# Interface mutations in an antibody Fv modelled against NITGR_190055

## The starting interface

The starting design is an antibody Fv that sits on a largely helical patch of the bacterial nucleoid-associated protein NITGR_190055. All structures and changes in binding described here come from computation, not experiment.

Target sequence: MFGKFGDLMKNAQAIQEKMAEMQTELAGKTVEASAGGGMVKITANGLNEILSVHIDEELINMQDRAILEDLVTGAINEVHRKVQALSQEEMGKITGGLNIPGLFPPPQA

Starting Fv: VH: EVQLQQSGTVLARPGASVKMSCEASGYTSKLKRFHWVKQRPGQGLEWIGAIIIGIDYISYIQKFKGKAKLTAVTSTTSVYMELSSLTNEDSAVYYCTLYGKKGTRVYWGQGTLVTVSA VL: EIVLTQSPVTLSVTPGDSVSLSCRASRDIYNYLHWFQQTSHESPRLLIKYASTLLSGIPSRFSGSGSGTDFTLSINSVETEDFGMYFCQQSGTTLRTFGGGTKLEIK

Co-folded model of the target and the binder:
Amino acid sequence: MFGKFGDLMKNAQAIQEKMAEMQTELAGKTVEASAGGGMVKITANGLNEILSVHIDEELINMQDRAILEDLVTGAINEVHRKVQALSQEEMGKITGGLNIPGLFPPPQA
Amino acid sequence: EVQLQQSGTVLARPGASVKMSCEASGYTSKLKRFHWVKQRPGQGLEWIGAIIIGIDYISYIQKFKGKAKLTAVTSTTSVYMELSSLTNEDSAVYYCTLYGKKGTRVYWGQGTLVTVSA
Amino acid sequence: EIVLTQSPVTLSVTPGDSVSLSCRASRDIYNYLHWFQQTSHESPRLLIKYASTLLSGIPSRFSGSGSGTDFTLSINSVETEDFGMYFCQQSGTTLRTFGGGTKLEIK
Repeated sequence: MFGKFGDLMKNAQAIQEKMAEMQTELAGKTVEASAGGGMVKITANGLNEILSVHIDEELINMQDRAILEDLVTGAINEVHRKVQALSQEEMGKITGGLNIPGLFPPPQA
Repeated sequence: EVQLQQSGTVLARPGASVKMSCEASGYTSKLKRFHWVKQRPGQGLEWIGAIIIGIDYISYIQKFKGKAKLTAVTSTTSVYMELSSLTNEDSAVYYCTLYGKKGTRVYWGQGTLVTVSA
Repeated sequence: EIVLTQSPVTLSVTPGDSVSLSCRASRDIYNYLHWFQQTSHESPRLLIKYASTLLSGIPSRFSGSGSGTDFTLSINSVETEDFGMYFCQQSGTTLRTFGGGTKLEIK
């Protein structure tokens, strides 16, 4: 009885350790999004922390606050999508690339 | 000197489409902010929308979504407005405008007269 | 979309009079309000940007004031070339709008 529970717990611990490693790796990975032909650029890490915002001087000199705000919003939303895609890709490596015995028992024929 | 040259007068029938042009000369900024404005005879100004060369930006006021289509040719600094499904209400002068850097000037084209009649 | 209401619709004055034109916004637009003039059959021109900043080459008899929702264009001692239409325009959003205009005409 306890032997089967011990195997299940060991497999769960391996998943937890891989998830913690994934979060550490995501913190070290970056994505960049831009708007307005590259005049707004936003960089975030894999944990969706915004690391930098760059706005081209010509866009500032245009002196159109509403357009600037629109472009920044668009770049933020796009970087969000890229972070989500990066996170999903790393999760897929954990679930699709792991070969942990007993975690997903084969279906009974 | 910055100049905006608009295409000539258009006579059109109801239900047709018209495409008018606006070409800027003497303007050197990477960002070129064009706005389009409608003025019916004896009436006020209506803002249609904007197209900004340099950042791939287009916007329309709600009334003109689906009515107006703005396009640009960046190599020649030309913008175009196409009006579709024309009715008598579309008979007006249509101005293109170009905003100078830091709002120092707004340049106006001479206007394009569109007359829609059966 | 932001509605701009201009009043009066028409102002009839004699050259030398001082006048004030009103523009009221349907919501707070801070100082993002601009004044255009259209005289005769010509294209409009910008007089004042950001409520109170007079453009280069515009006579000092023109001035602007206000913020938020209530804005005023003032002309001190109207000259004959000043008669025509005056429009306010807002840039508080990416979608610009114009007021209905005030006609300044000779009495």

Numbering is sequential along each chain. Antibody residues are marked heavy or light, and unmarked residues belong to the target.

Heavy Leu31, Ile52, Ile55 and Tyr57 cover a nonpolar surface formed by the target's Met39, Leu59, Met62, Ile67 and Leu71. Heavy Arg33 and light Arg96 both pair with Asp64, while light-chain tyrosines reach Gln63 and Arg65. Each step mutates the parent, meaning the best design so far, and only mutations that improve on it are carried forward.

## The polar stretch from Gln63 to Arg65

Step 1 combines light Y32F and Y50W. Light Tyr32 rests against Arg65 and hydrogen-bonds to it, while light Tyr50 bonds to the Gln63 backbone. The variant scores about level with the parent. Both new rings lie against the same partners without hydrogen bonds, suggesting that packing can stand in for the hydroxyls.

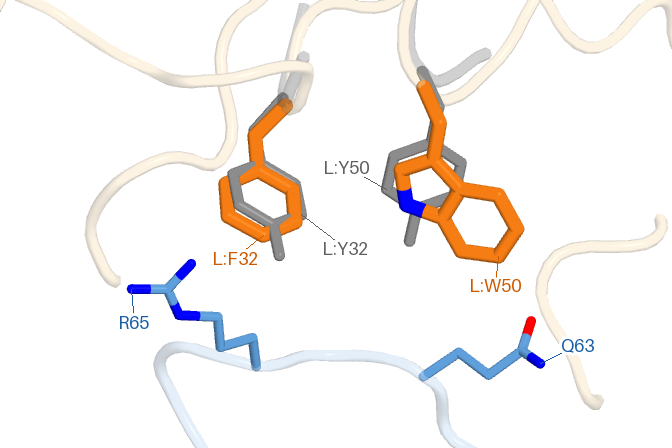
Light Y32F and Y50W beside Arg65 and Gln63, with old side chains gray, new ones orange and target residues blue. Throughout, dashed lines are the polar contacts of just the one model drawn; the text goes by what most predictions agree on, which may be fewer bonds.

Step 2 pairs light Y32N, replacing the ring on Arg65, with light S91P, where serine grazes Ala66. The calculation disfavors the pair. Neither new residue can be placed reliably, so contacts offer no explanation. Proline may distort CDR-L3, but its effect is not isolated.

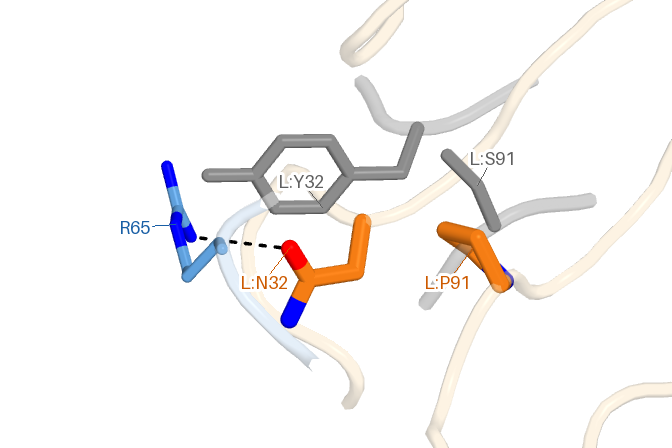
Light Y32N and S91P, shown with Arg65.

In step 3, heavy R33Q replaces a CDR-H1 arginine that forms a salt bridge with Asp64, touches Met62 and bonds to its backbone. The mutation is predicted to boost binding and is carried forward. Glutamine keeps only the Met62 packing, heavy Ile52 also reaches Met62, and heavy Lys30 loses its backbone bond to Glu58. These contacts do not readily explain the gain. With light Arg96 already serving Asp64, a second positive charge may cost more to desolvate than it returns.

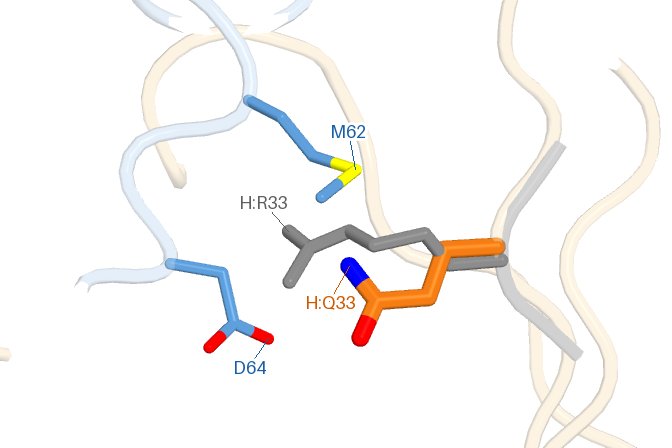
Heavy R33Q beside Met62 and Asp64.

## The CDR3 loops and CDR-H2

Step 4 introduces heavy K102Y and light G92N. The lysine lies against Asn61 and shares a backbone hydrogen bond with it, while the glycine scarcely reaches Ala66. This design scores above the parent and replaces it. Heavy Tyr102 preserves the Asn61 contacts, heavy Lys101 joins it there, and light Asn92 engages Arg65 through backbone and side-chain hydrogen bonds. The added contacts plausibly help, although neither mutation can be credited alone.

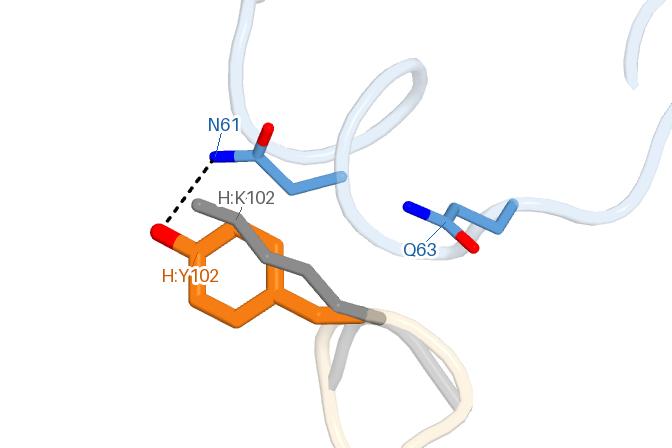
Heavy K102Y with Asn61 and Gln63.

Step 5 makes heavy I55L and light T94V. In the parent, the isoleucine touches Gly36 and Met39, and the threonine touches Ala66 and Ile67. The calculation favors the pair, and both are kept. Heavy Leu55 extends its reach to Leu59, Met62 and Leu71, light Val94 adds Asp70, and heavy Tyr57 settles against Asp70 and Leu71. Together the mutations probably bury the nonpolar surface more completely.

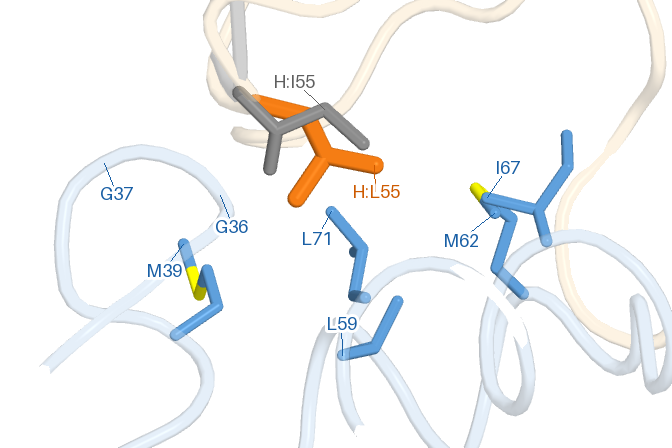
Heavy I55L among Gly36, Met39, Leu59, Met62 and Leu71.

## The Met39 and Met62 patch and the light-chain rim

Step 6, light Y50D, removes the CDR-L2 tyrosine bonded to the Gln63 backbone. Predicted binding is essentially unchanged. Aspartate finds no lasting partner, heavy Leu31 leaves Met62 and heavy Lys101 leaves Asn61. The Gln63 bond therefore seems to contribute little.

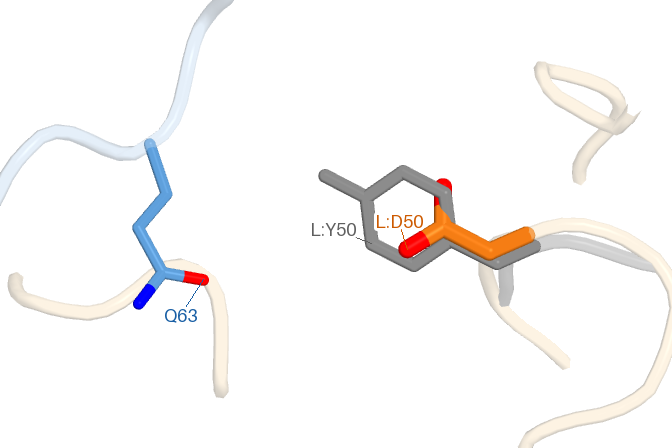
Light Y50D, shown with Gln63.

Step 7 joins heavy L31W to light Y50R. The leucine nestles among Met39, Glu58, Leu59 and Met62, and the tyrosine bonds to Gln63. The result scores below the parent. Tryptophan retains only Met39 and Met62, arginine makes no stable contact, and heavy Leu55 loses Leu59 and Leu71. The bulky indole may hold the surfaces apart, though the arginine could share responsibility.

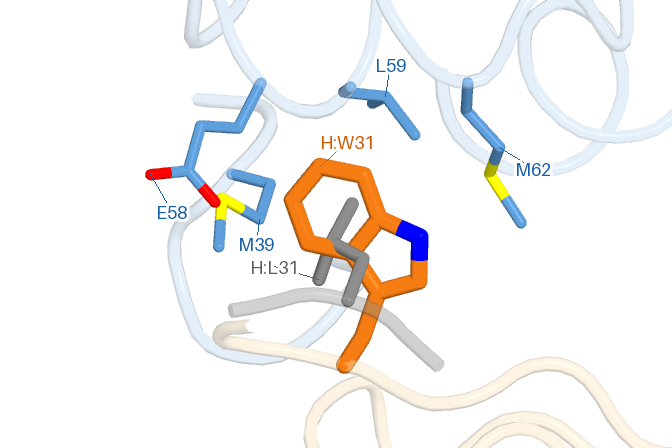
Heavy L31W with Met39, Glu58, Leu59 and Met62.

In step 8, heavy L31Y alone replaces that leucine on the methionine patch. It is predicted to diminish binding. Tyrosine touches Glu58 and Met62 but not Met39 or Leu59. Heavy Lys30 gains a salt bridge to Asp56, whereas heavy Lys101 loses one to Glu58 and heavy Ile52 leaves Met62. A large aromatic side chain appears to fit this site poorly.

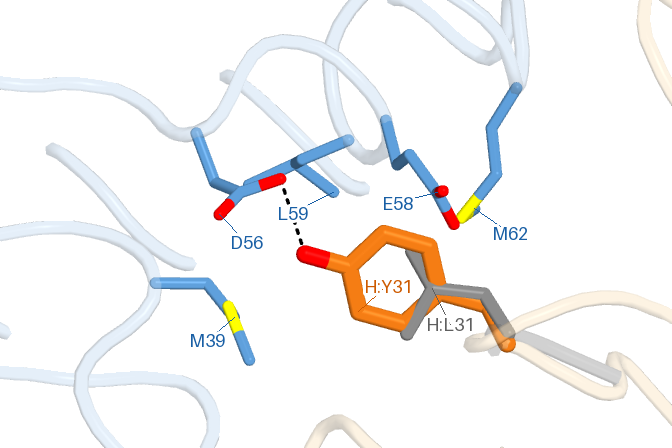
Heavy L31Y with Met39, Asp56, Glu58, Leu59 and Met62.

Step 9, light Y32D, substitutes an acid for the CDR-L1 ring that touches and bonds to Arg65. The calculation shows no clear preference. Aspartate forms a salt bridge with Arg65, but light Asn92 loses its hydrogen bonds to that residue, so gain and loss may cancel.

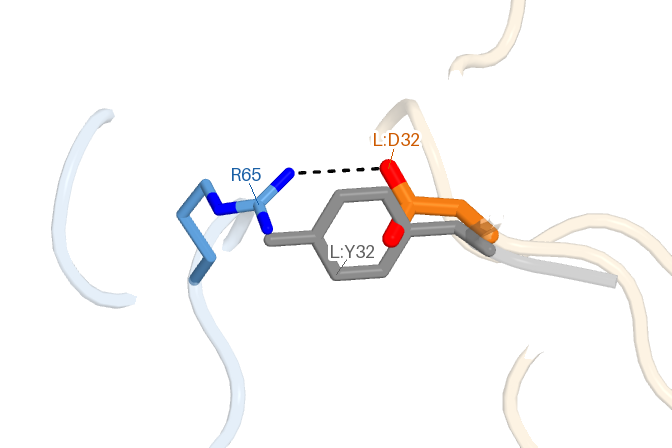
Light Y32D beside Arg65.

Step 10 combines heavy L31Q, at the leucine on the methionine patch, with heavy G103K, where glycine skims Met62 and Gln63. The combination is disfavored by the calculation. Both new side chains make only glancing contact, and light Val94 loses Ile67, although heavy Gln33 gains a bond to Asp64. A polar amide probably suits the patch poorly, but losing glycine's flexibility could also matter.

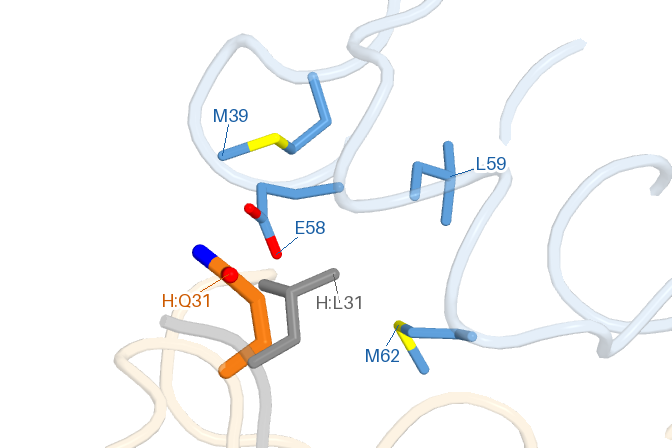
Heavy L31Q with Met39, Glu58, Leu59 and Met62.

In step 11, light Y32Q replaces the tyrosine on Arg65 with a neutral amide. The variant scores alongside the parent. Glutamine only brushes Arg65, and light Asn92 loses its backbone bond there, which suggests that the ring is dispensable.

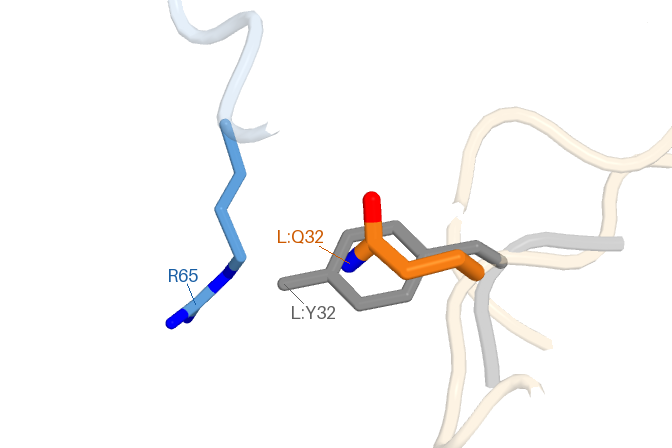
Light Y32Q beside Arg65.

Step 12 makes light Y50V and T93Y, replacing the tyrosine bonded to Gln63 and a threonine in marginal contact with Ala66. Predicted binding holds steady. Valine has no persistent partner, and the new tyrosine hardly meets Ala66. Both positions appear peripheral.

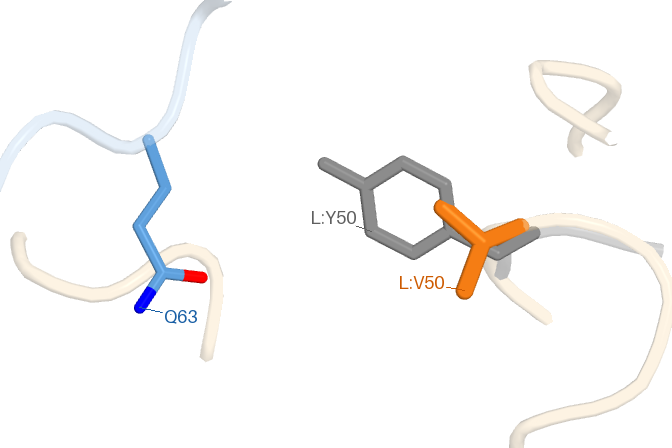
Light Y50V, shown with Gln63.

Step 13 couples heavy L31V, shortening the leucine on the methionine patch, with light Y32D at the Arg65 contact. The calculation rates the pair about equal to the parent. Valine touches only Met62, while heavy Ser29 gains a hydrogen bond to Glu58 and heavy Leu55 a backbone bond to Gly37. Aspartate again pairs with Arg65 at the expense of light Asn92. Because light Y32D alone is neutral, heavy position 31 seems to tolerate a smaller aliphatic residue.

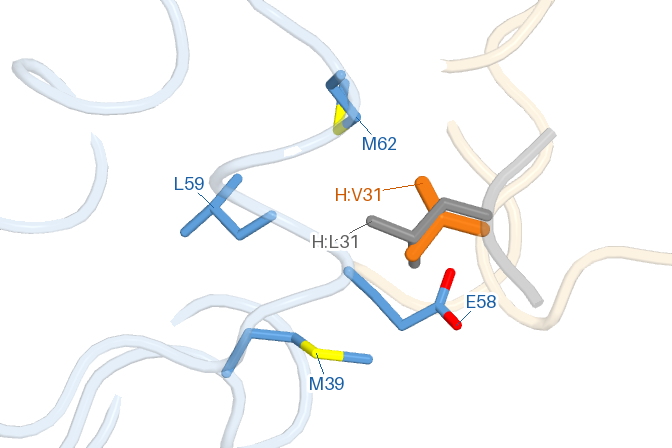
Heavy L31V with Met39, Glu58, Leu59 and Met62.

Step 14 introduces heavy L55M and light Y32Q. The leucine spans Gly36, Met39, Leu59, Met62 and Leu71, and the tyrosine meets Arg65. Little change in binding is predicted. Methionine gives up Leu59 and Met62, and glutamine again only skirts Arg65. The remaining nonpolar coverage is apparently sufficient.

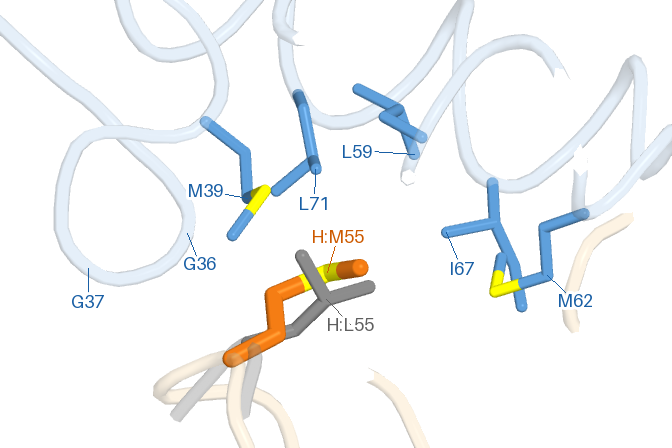
Heavy L55M among Gly36, Met39, Leu59, Met62 and Leu71.

## Around Asp64, Asn61 and Glu58

In step 15, light R96E reverses the charge of the CDR-L3 arginine paired with Asp64. The mutant scores below the parent. Glutamate makes no stable target contact, heavy Gln33 trades Met62 packing for a bond to Asp64, and heavy Lys101 disengages from Glu58 and Asn61. The lost salt bridge, perhaps compounded by repulsion between acids, is the likely cause.

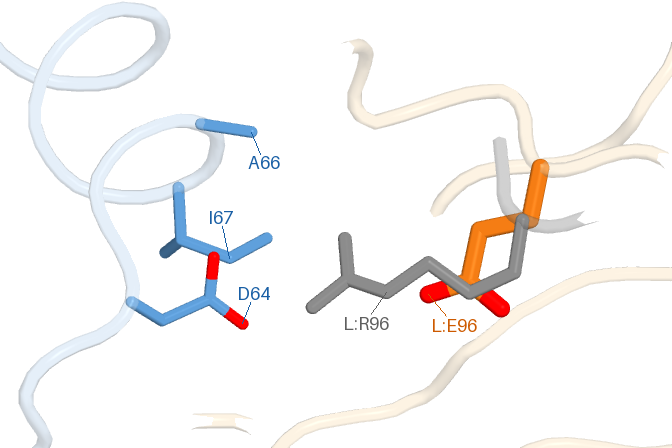
Light R96E with Asp64, Ala66 and Ile67.

Step 16 combines light N92A and R96I, replacing the asparagine bonded to Arg65 and the arginine paired with Asp64. These mutations are predicted to diminish binding. Alanine merely grazes Ala66, isoleucine finds no steady partner, and heavy Gln33 leaves Met62. This agrees with Asp64 needing a countercharge, although the lost Arg65 bonds may contribute.

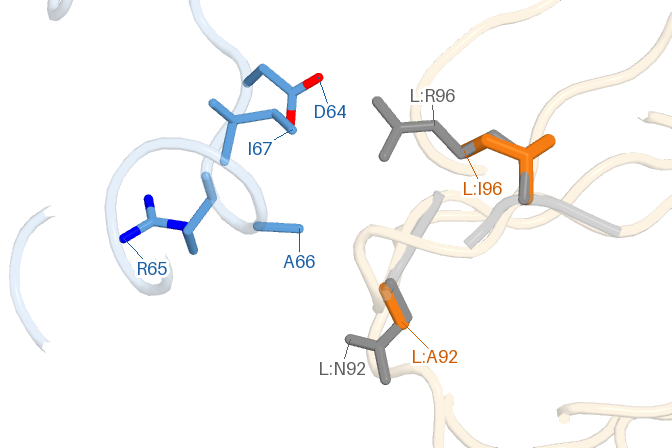
Light N92A and R96I with Asp64, Arg65, Ala66 and Ile67.

Step 17, heavy Y102Q, changes the CDR-H3 residue that lies against Asn61 and bonds to its backbone. The calculation treats it as neutral. Glutamine preserves both interactions, though heavy Lys101 loses Glu58 and Asn61. A bond between backbones plausibly leaves the side chain free to vary.

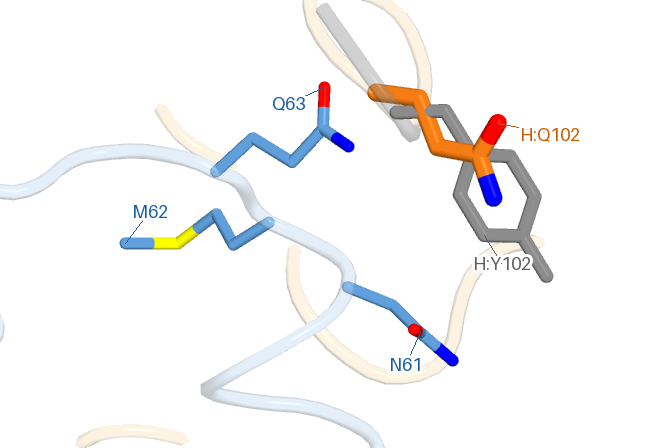
Heavy Y102Q with Asn61, Met62 and Gln63.

Step 18 pairs heavy S29Y, where serine just reaches Glu58, with light Y32F at the ring on Arg65. The design scores much like the parent. Heavy Tyr29 makes no lasting contact, and light Phe32 rests on Arg65 without a hydrogen bond. Some other contacts lapse, including the backbone bond from light Asn92, yet both substitutions seem tolerated.

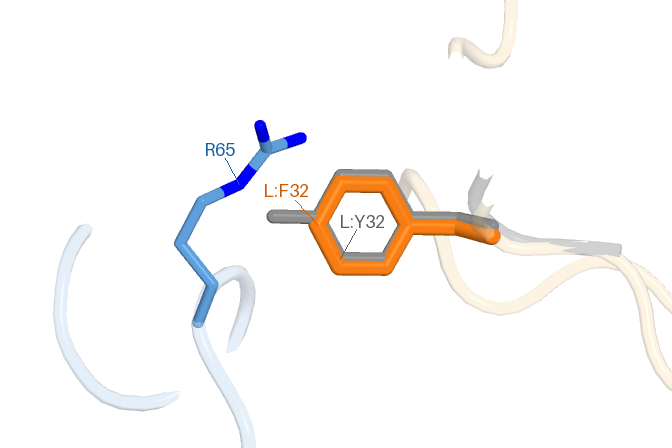
Light Y32F beside Arg65.

## The interface as a whole

The best design is the parent established in step 5, carrying heavy R33Q, I55L and K102Y with light G92N and T94V. It is predicted to bind far better than the starting Fv, and its modelled interface is of moderate confidence.

Final Fv: VH: EVQLQQSGTVLARPGASVKMSCEASGYTSKLKQFHWVKQRPGQGLEWIGAIIIGLDYISYIQKFKGKAKLTAVTSTTSVYMELSSLTNEDSAVYYCTLYGKYGTRVYWGQGTLVTVSA VL: EIVLTQSPVTLSVTPGDSVSLSCRASRDIYNYLHWFQQTSHESPRLLIKYASTLLSGIPSRFSGSGSGTDFTLSINSVETEDFGMYFCQQSNTVLRTFGGGTKLEIK

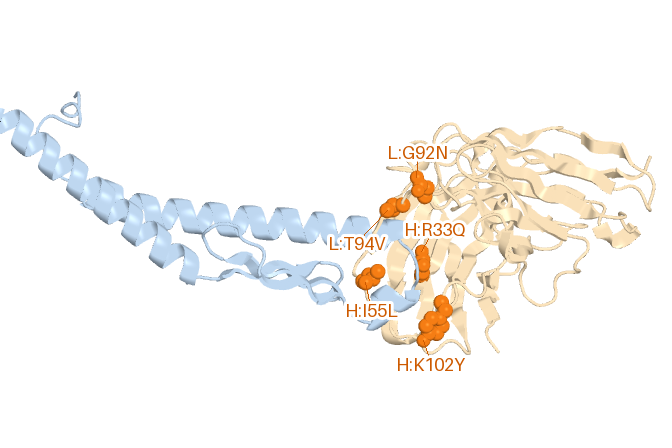
The final complex, with the target pale blue, the Fv pale orange and side chains that differ from the start as orange spheres.

The predictions favor close nonpolar coverage of Met39, Leu59, Met62, Ile67 and Leu71. Suitable choices are leucine or valine at heavy 31 and leucine or methionine at heavy 55, supported by heavy Ile52, heavy Tyr57 and light Val94. At Asp64 they favor a single positive partner, light Arg96, with neutral glutamine at heavy 33. Light Asn92 supplies hydrogen bonds to Arg65, and either tyrosine or glutamine at heavy 102 maintains the backbone link to Asn61.

Light positions 32 and 50 accept varied side chains without predicted gain, even when a new salt bridge forms. The calculations argue against large aromatics at heavy 31 and an acid at light 96. Glutamine at heavy 31, lysine at heavy 103, proline at light 91 and isoleucine at light 96 also warrant caution, although each appears only within a disfavored pair.